User: How does this 64-residue minibinder sit on its target, an outer membrane protein assembly factor BamE domain-containing protein?

Target: MIGSMKTLFMAVVMTAMVGCATVGKDFATHNVDQIQIGETTRADIQEMFGEPWRTGIEDGKRTWTYGKYKWSAFGDAETTDLVVRFNQDGTVSSYVYNTTE

Starting design: SEEAEMRAMAEKNAKQIIKVLPTREELEEFLDNLQYNIDNAGSDRERRAYTILYEILEEHLDNQ

This is the structural model for those sequences.
Amino acid sequence: MIGSMKTLFMAVVMTAMVGCATVGKDFATHNVDQIQIGETTRADIQEMFGEPWRTGIEDGKRTWTYGKYKWSAFGDAETTDLVVRFNQDGTVSSYVYNTTE
Amino acid sequence: SEEAEMRAMAEKNAKQIIKVLPTREELEEFLDNLQYNIDNAGSDRERRAYTILYEILEEHLDNQ
């Protein structure tokens, strides 16, 4: 079971498609403008964007990452990601949103 | 030249991929998927482009 969870996570991250290489999953980018630093909570973020693609720690703060990345042989990469950092009390400390769109 | 342009694109993409897939396991799985794209490429140009990217990423892993 535990090994299956890791395998399932990697399978979701790696979508095998002829003609392009993709990683990650679509997320509700239109909700990014609604994030309020110091007020929006981790539960709010989960409601707004769903399960994070990746979790971690950056500079001692818990992070949740949402991302969709697509690379093709001939075009520029199409990338969109959101990294949210949380305070110890579960509110948003900061976020970084990057998109090629 | 066309080959130089393909390599420049592949180098740019490789830097992004390494940043997104920081673990060896993730990058190795990406290389497996990339091999699939190489094997099923719709043109020689597409195959060359993906092959260059593959080589750059594989070299990165070997230098870890």

Model: Every structure and binding change here is a computational prediction, with nothing measured. The binder's first helix lies against target Trp71, with its Val20 also reaching target Trp53 and Tyr69. From the second helix, Phe30 covers target Ala21, Val23 and Trp71, while Glu26 forms a salt bridge with target Arg54. The third helix meets the target loop around Ala73 and Phe74.

User: Take the binder mutant with asparagine 33 to isoleucine and tyrosine 50 to tryptophan. Claim: its predicted binding roughly equals the starting design's. True or false?

Model: False; it is predicted to bind far better. Asn33 only grazes the target, whereas isoleucine rests on target Val12 and Met14. Trp50 gives up tyrosine's hydrogen bonds to the target backbone but lies across target Gly19, Cys20, Ser72 and Ala73. Extra nonpolar burial plausibly helps, though neither mutation can take sole credit. This becomes the parent sequence, the best so far, on which subsequent mutants are built.

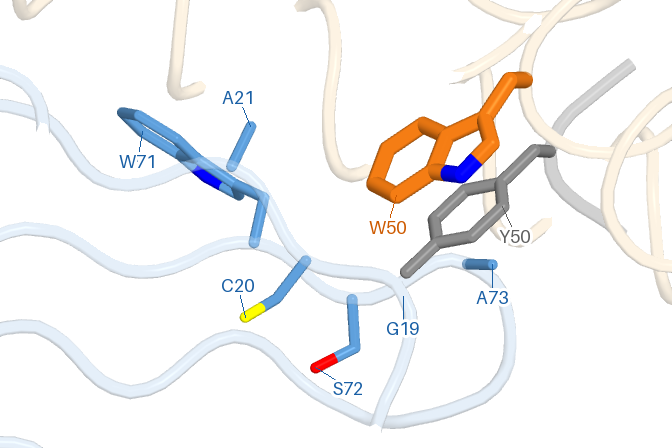
Tyrosine 50 to tryptophan, old side chain gray and new orange, with target Gly19, Cys20, Ser72 and Ala73 in blue. The close-ups each come from a single predicted structure, whose polar contacts are dashed; the text goes by what most predictions agree on, which may be fewer bonds.

User: Judge asparagine 13 to valine, leucine 21 to isoleucine, glutamate 26 to glutamine and isoleucine 33 to methionine: does predicted binding drop?

Model: Yes, steeply. Neutral Gln26 loses the salt bridge to target Arg54, Met33 keeps target Met14 but not Val12, and binder Val20 and Phe30 leave target Trp71. Val13 and Ile21 retain their positions' partners. The lost charge pair is one plausible cause.

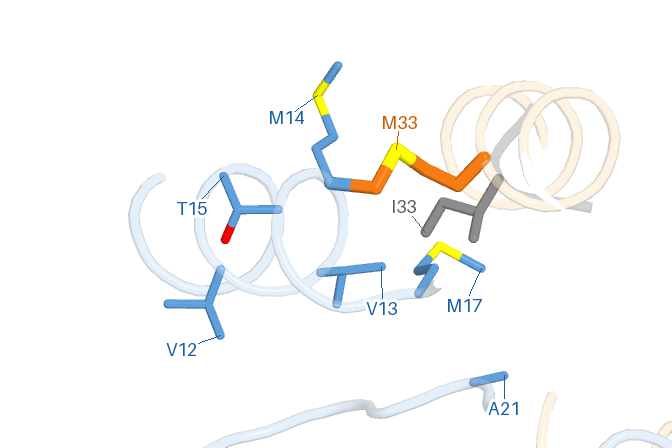
Isoleucine 33 to methionine, near target Val12 and Met14.

User: My colleague expects arginine 45 to phenylalanine with alanine 49 to glycine to weaken binding. Is that the prediction?

Model: No, predicted binding is comparable, and the parent sequence stays. Phe45 leans on target Phe74, as arginine does. Lacking a methyl group, Gly49 loses target Phe74 and only skims Ala73, while binder Met6 picks up Phe74. These small shifts may cancel.

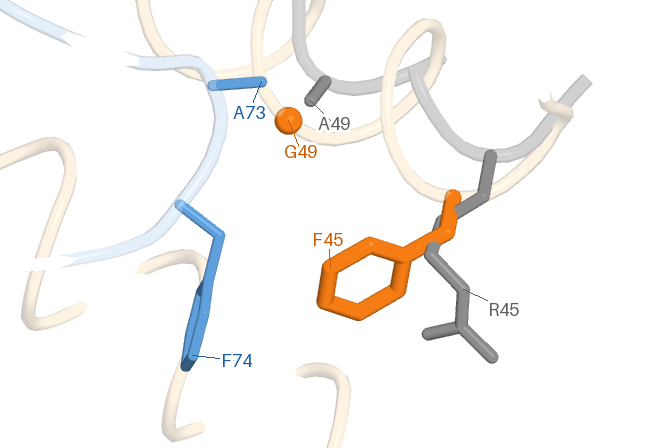
Arginine 45 to phenylalanine and alanine 49 to glycine, beside target Ala73 and Phe74.

User: Claim: valine 20 to glycine with isoleucine 33 to tyrosine leaves predicted binding about equal. True or false?

Model: False; it is predicted to be far worse, with no reliable placement on the target. Glycine removes the side chain nestled against target Tyr69 and Trp71 and tends to loosen helices. Tyrosine adds bulk where isoleucine meets target Val12 and Met14. Either could be responsible.

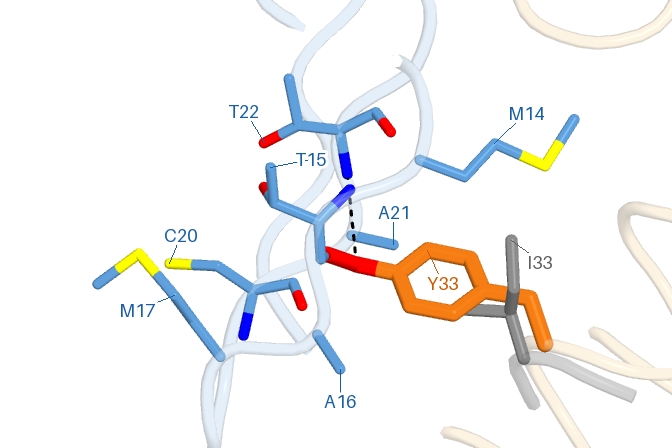
Isoleucine 33 to tyrosine, near target Met14 and Ala21.

User: Judge proline 22 to serine with arginine 45 to alanine: does modelled binding fall?

Model: No, it holds steady in the prediction, so neither is kept. Ser22 has less contact with target Arg54 than proline, and Ala45 still reaches target Phe74. Position 45 apparently needs neither charge nor length.

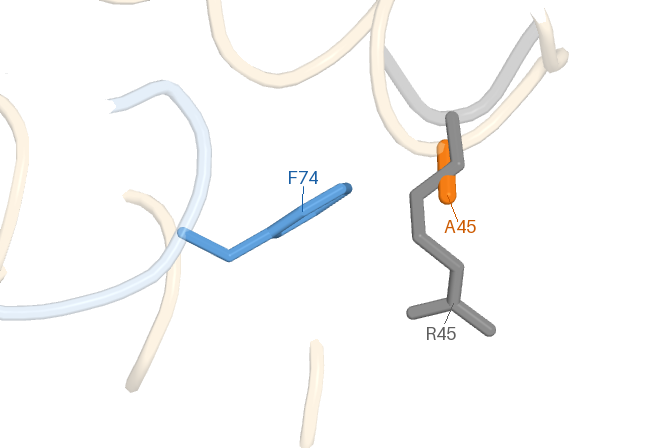
Arginine 45 to alanine, beside target Phe74.

User: Is my colleague right to expect poorer binding from glutamine 16 to leucine, leucine 21 to isoleucine, arginine 45 to phenylalanine and alanine 49 to glycine?

Model: No, predicted binding is stronger, and this becomes the parent sequence. Leu16 trades a hydrogen bond to target Trp71 for purely nonpolar contact with its ring, Ile21 stays on target Val23, and binder Met6 and Met9 gain target Phe74. The mutations at 45 and 49 are neutral as a pair, hinting that 16 or 21 matters, although the combination could too.

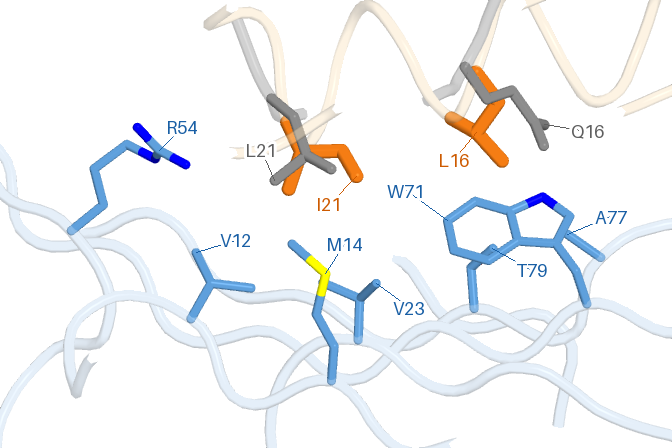
Glutamine 16 to leucine and leucine 21 to isoleucine, with target Trp71 and Val23.

User: Claim: with isoleucine 21 to phenylalanine and tryptophan 50 to tyrosine, modelled binding matches the parent sequence. True or false?

Model: False; predicted binding is much weaker, and the docking is uncertain. Phenylalanine may crowd target Val23, while tyrosine offers less surface than tryptophan for target Cys20, Ala21, Ser72 and Ala73. The starting design docks with Tyr50, so that residue alone may not explain this.

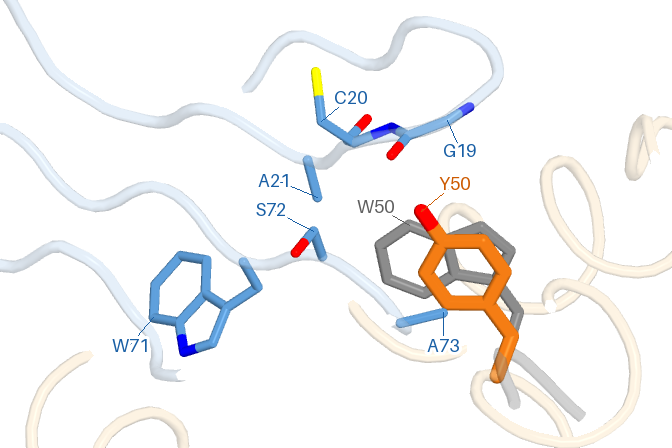
Tryptophan 50 to tyrosine, near target Cys20, Ala21, Ser72 and Ala73.

User: Judge valine 20 to isoleucine, isoleucine 21 to glutamate, proline 22 to alanine and phenylalanine 45 to methionine: does computed binding drop?

Model: Yes, sharply, and no dependable arrangement emerges. Glu21 would put a charge against nonpolar target Val23, and Ile20 adds bulk beside target Trp53 and Tyr69. These are likelier causes than positions 22 and 45, which tolerate other substitutions.

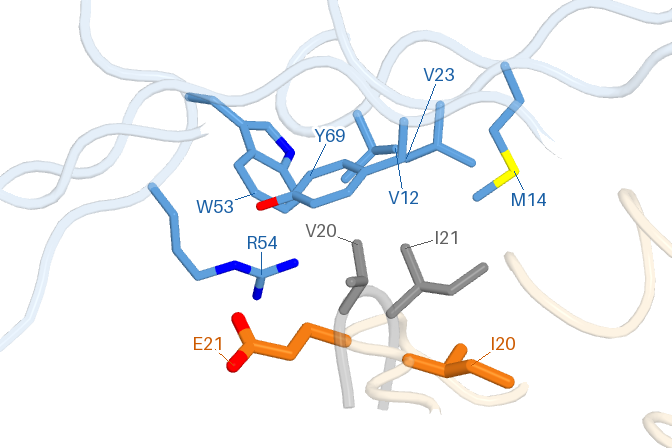
Valine 20 to isoleucine and isoleucine 21 to glutamate, overlaid on the earlier pose near target Val23, Trp53 and Tyr69.

User: My colleague expects glutamate 25 to histidine with glutamate 46 to tryptophan to bind more poorly. Does the prediction agree?

Model: Yes, it predicts a large loss. Neither residue at 25 has a lasting target contact. Position 46 moves from target Ala73 to Gly19 and Phe74, while binder Met9 loses Phe74. The bulky ring may disturb how that target loop sits.

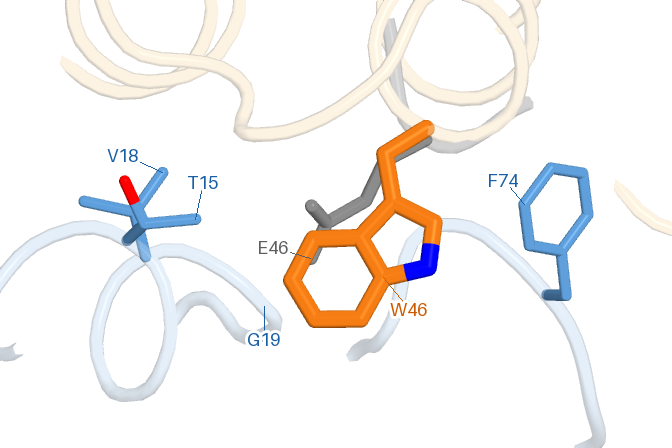
Glutamate 46 to tryptophan, with the old binder overlaid on the new pose, near target Gly19 and Phe74.

User: Claim: lysine 12 to isoleucine with phenylalanine 30 to leucine makes little difference to predicted binding. True or false?

Model: False; the prediction is far worse, without a trustworthy binding position. Isoleucine cannot replace lysine's salt bridge to target Asp76, and leucine is smaller than the ring spanning target Ala21, Val23 and Trp71. Both losses could contribute.

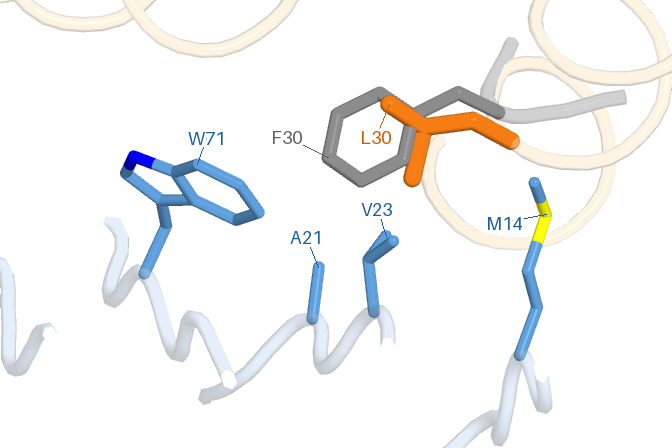
Phenylalanine 30 to leucine, among target Ala21, Val23 and Trp71.

User: Judge methionine 9 to threonine, asparagine 13 to leucine, valine 20 to tryptophan and isoleucine 33 to tryptophan: does predicted binding decline?

Model: Yes, greatly, and the mutant's placement is unresolved. Thr9 shortens a side chain lying along target Phe74 to Asp76, and Leu13 cannot make asparagine's hydrogen bond to the target Gly75 backbone. The tryptophans may also overfill sites beside target Tyr69 and Ala21.

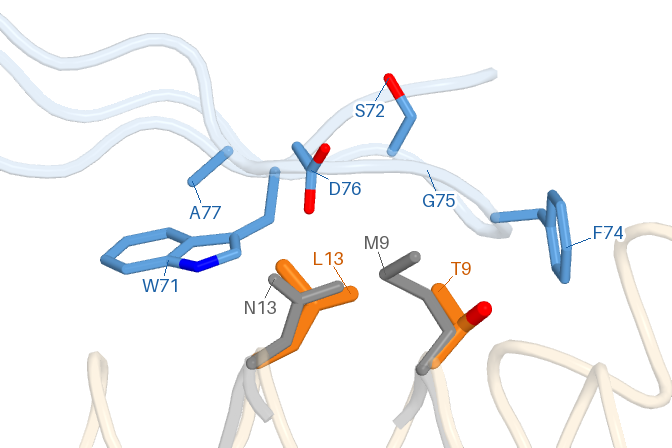
Methionine 9 to threonine and asparagine 13 to leucine, overlaid on the earlier pose near target Trp71, Phe74 and Gly75.

User: Should binding weaken, as my colleague predicts, with leucine 16 to histidine, glutamate 29 to aspartate, phenylalanine 45 to arginine and tryptophan 50 to tyrosine?

Model: Yes, the computed drop is large. His16 hydrogen-bonds to target Trp71, Arg45 keeps target Phe74, and Asp29 loses only a faint contact. Tyr50 hydrogen-bonds to the target Gly19 backbone but leaves Cys20 and Ala21. The added hydrogen bonds do not rescue it, suggesting that nonpolar coverage matters more here.

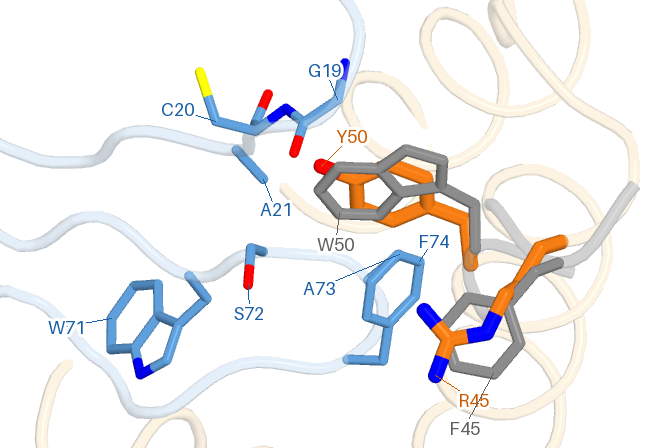
Tryptophan 50 to tyrosine and phenylalanine 45 to arginine, with target Gly19, Cys20, Ala21 and Phe74.

User: Claim: lysine 12 to histidine with tyrosine 36 to methionine is predicted to bind like the parent sequence. True or false?

Model: False; predicted binding is worse. Histidine, shorter and mostly uncharged, only brushes target Asp76. Met36 gains a contact with target Ala16 that tyrosine lacks, apparently too little to offset the missing salt bridge.

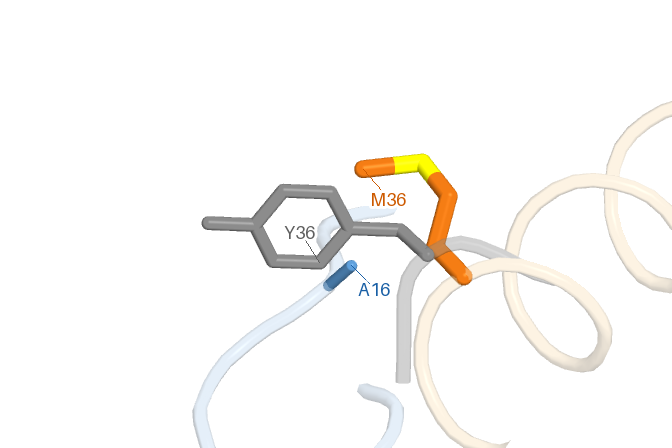
Tyrosine 36 to methionine, beside target Ala16.

User: Judge glutamate 5 to aspartate with phenylalanine 30 to leucine: does modelled binding drop?

Model: Yes, heavily. Asp5 loses just a marginal contact with target Phe74, but Leu30 lets go of target Val23 and Trp71 and scarcely reaches Ala21. Both mutants carrying Leu30 fare badly, which suggests that this hollow needs the larger ring.

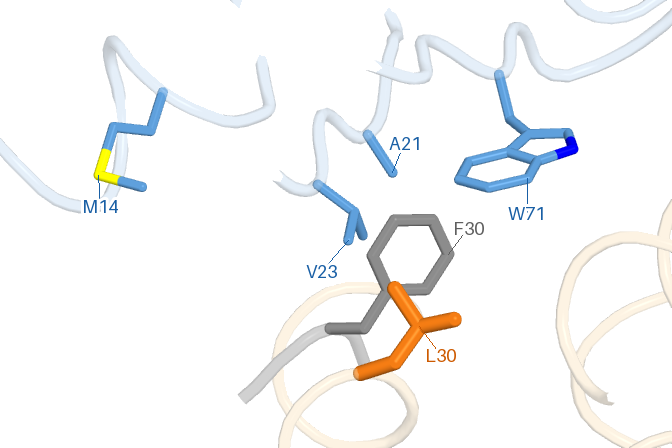
Phenylalanine 30 to leucine, facing target Ala21, Val23 and Trp71.

User: My colleague predicts poorer binding from methionine 6 to glutamate, asparagine 13 to threonine, leucine 16 to phenylalanine and valine 20 to alanine. Is that so?

Model: Yes, predicted binding is far poorer, with no convincing docked structure. Glu6 would bring charge to target Phe74, Thr13 may fall short of target Gly75, Phe16 may crowd target Trp71, and Ala20 offers less to target Trp53 and Tyr69. Their effects cannot be separated.

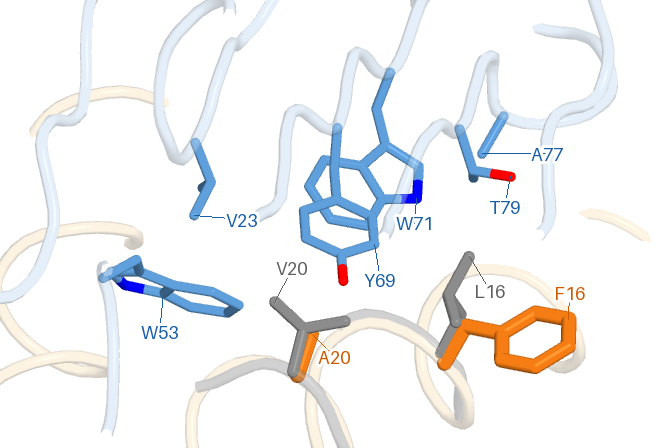
Leucine 16 to phenylalanine and valine 20 to alanine, overlaid on the earlier pose near target Trp53, Tyr69 and Trp71.

User: Claim: methionine 9 to alanine, lysine 12 to phenylalanine, proline 22 to alanine and isoleucine 33 to valine leave computed binding about equal. True or false?

Model: False; it is computed to be much worse, and the binder's position is in doubt. Phe12 cannot pair with the charge on target Asp76, while Ala9 and Val33 trim side chains that meet target Phe74 and Ala21. These losses may add up.

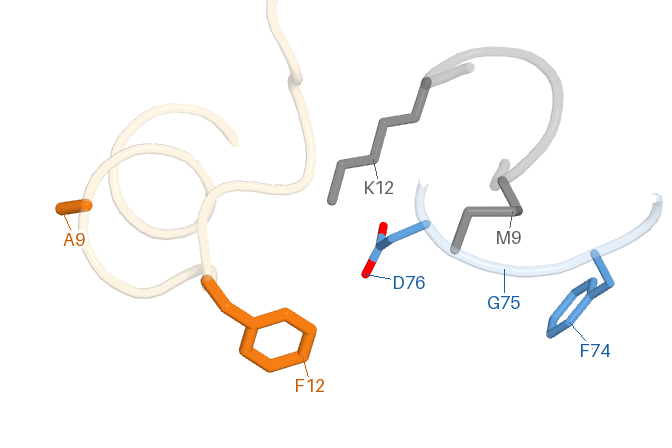
Methionine 9 to alanine and lysine 12 to phenylalanine, overlaid on the earlier pose beside target Phe74, Gly75 and Asp76.

User: Judge isoleucine 17 to leucine with glutamate 46 to isoleucine: does predicted binding fall?

Model: Yes, a long way. Leu17 keeps target Trp71, but position 46 shifts from target Ala73 to Val18 and Phe74, and binder Met6 and Met9 both lose Phe74. As with Trp46, a hydrophobic residue here may draw that ring away from the first helix.

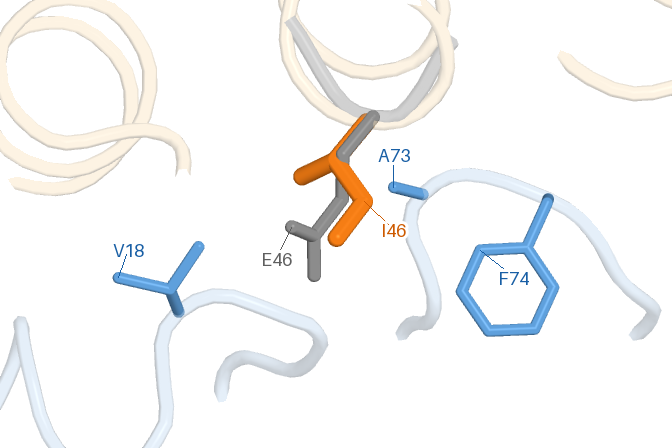
Glutamate 46 to isoleucine, with the old binder overlaid on the new pose, near target Val18, Ala73 and Phe74.

User: Is my colleague right to expect weaker binding from lysine 12 to tyrosine with asparagine 37 to serine?

Model: Yes, the predicted loss is large. Tyr12 gives up the salt bridge to target Asp76, and the shorter Ser37 loses asparagine's hydrogen bond to the target Cys20 backbone. Binder Asn13 also releases target Gly75, so several polar anchors go together.

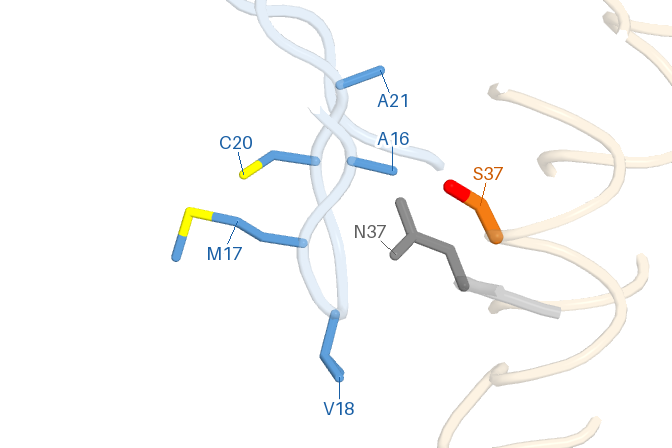
Asparagine 37 to serine, near target Ala16 and Cys20.

User: Which design is best overall, and what does this target want?

Model: The best carries Leu16, Ile21, Ile33, Phe45, Gly49 and Trp50. It is predicted to bind far better than the starting design, with a confidently modelled interface.

Final design: SEEAEMRAMAEKNAKLIIKVIPTREELEEFLDILQYNIDNAGSDFERRGWTILYEILEEHLDNQ

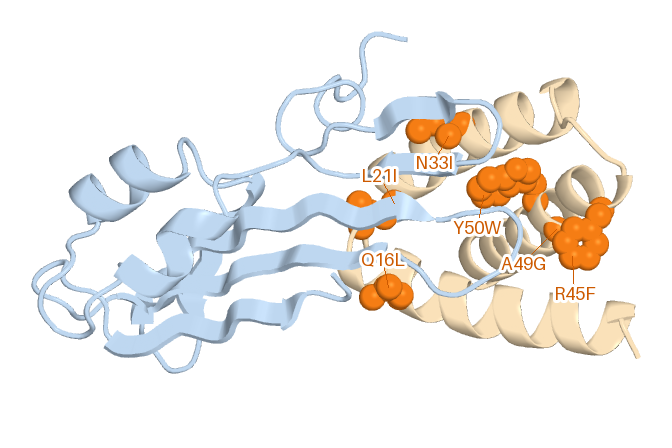
The whole final complex, target pale blue and binder pale orange, with side chains that differ from the start as orange spheres.

The predictions favor a fitted nonpolar core, though grouped mutations make each position's role an inference. Binder Trp50 and Phe30 supply broad rings over target Cys20 to Val23 and Trp71 to Ala73. Aliphatic Leu16 and Ile17 meet target Trp71, Val20 fits target Trp53 and Tyr69, Ile21 and Ile33 cover target Val23 and Ala21, and Met6 and Met9 hold target Phe74.

Around that core, they favor salt bridges from binder Lys12 to target Asp76 and binder Glu26 to target Arg54, with binder Asn13 and Asn37 hydrogen-bonding to the target backbone. Binder position 45 is permissive. They argue against removing those polar anchors, shrinking the rings at 30 or 50, resizing Val20, placing charge or an aromatic ring at 21, or putting a bulky hydrophobic residue at 46.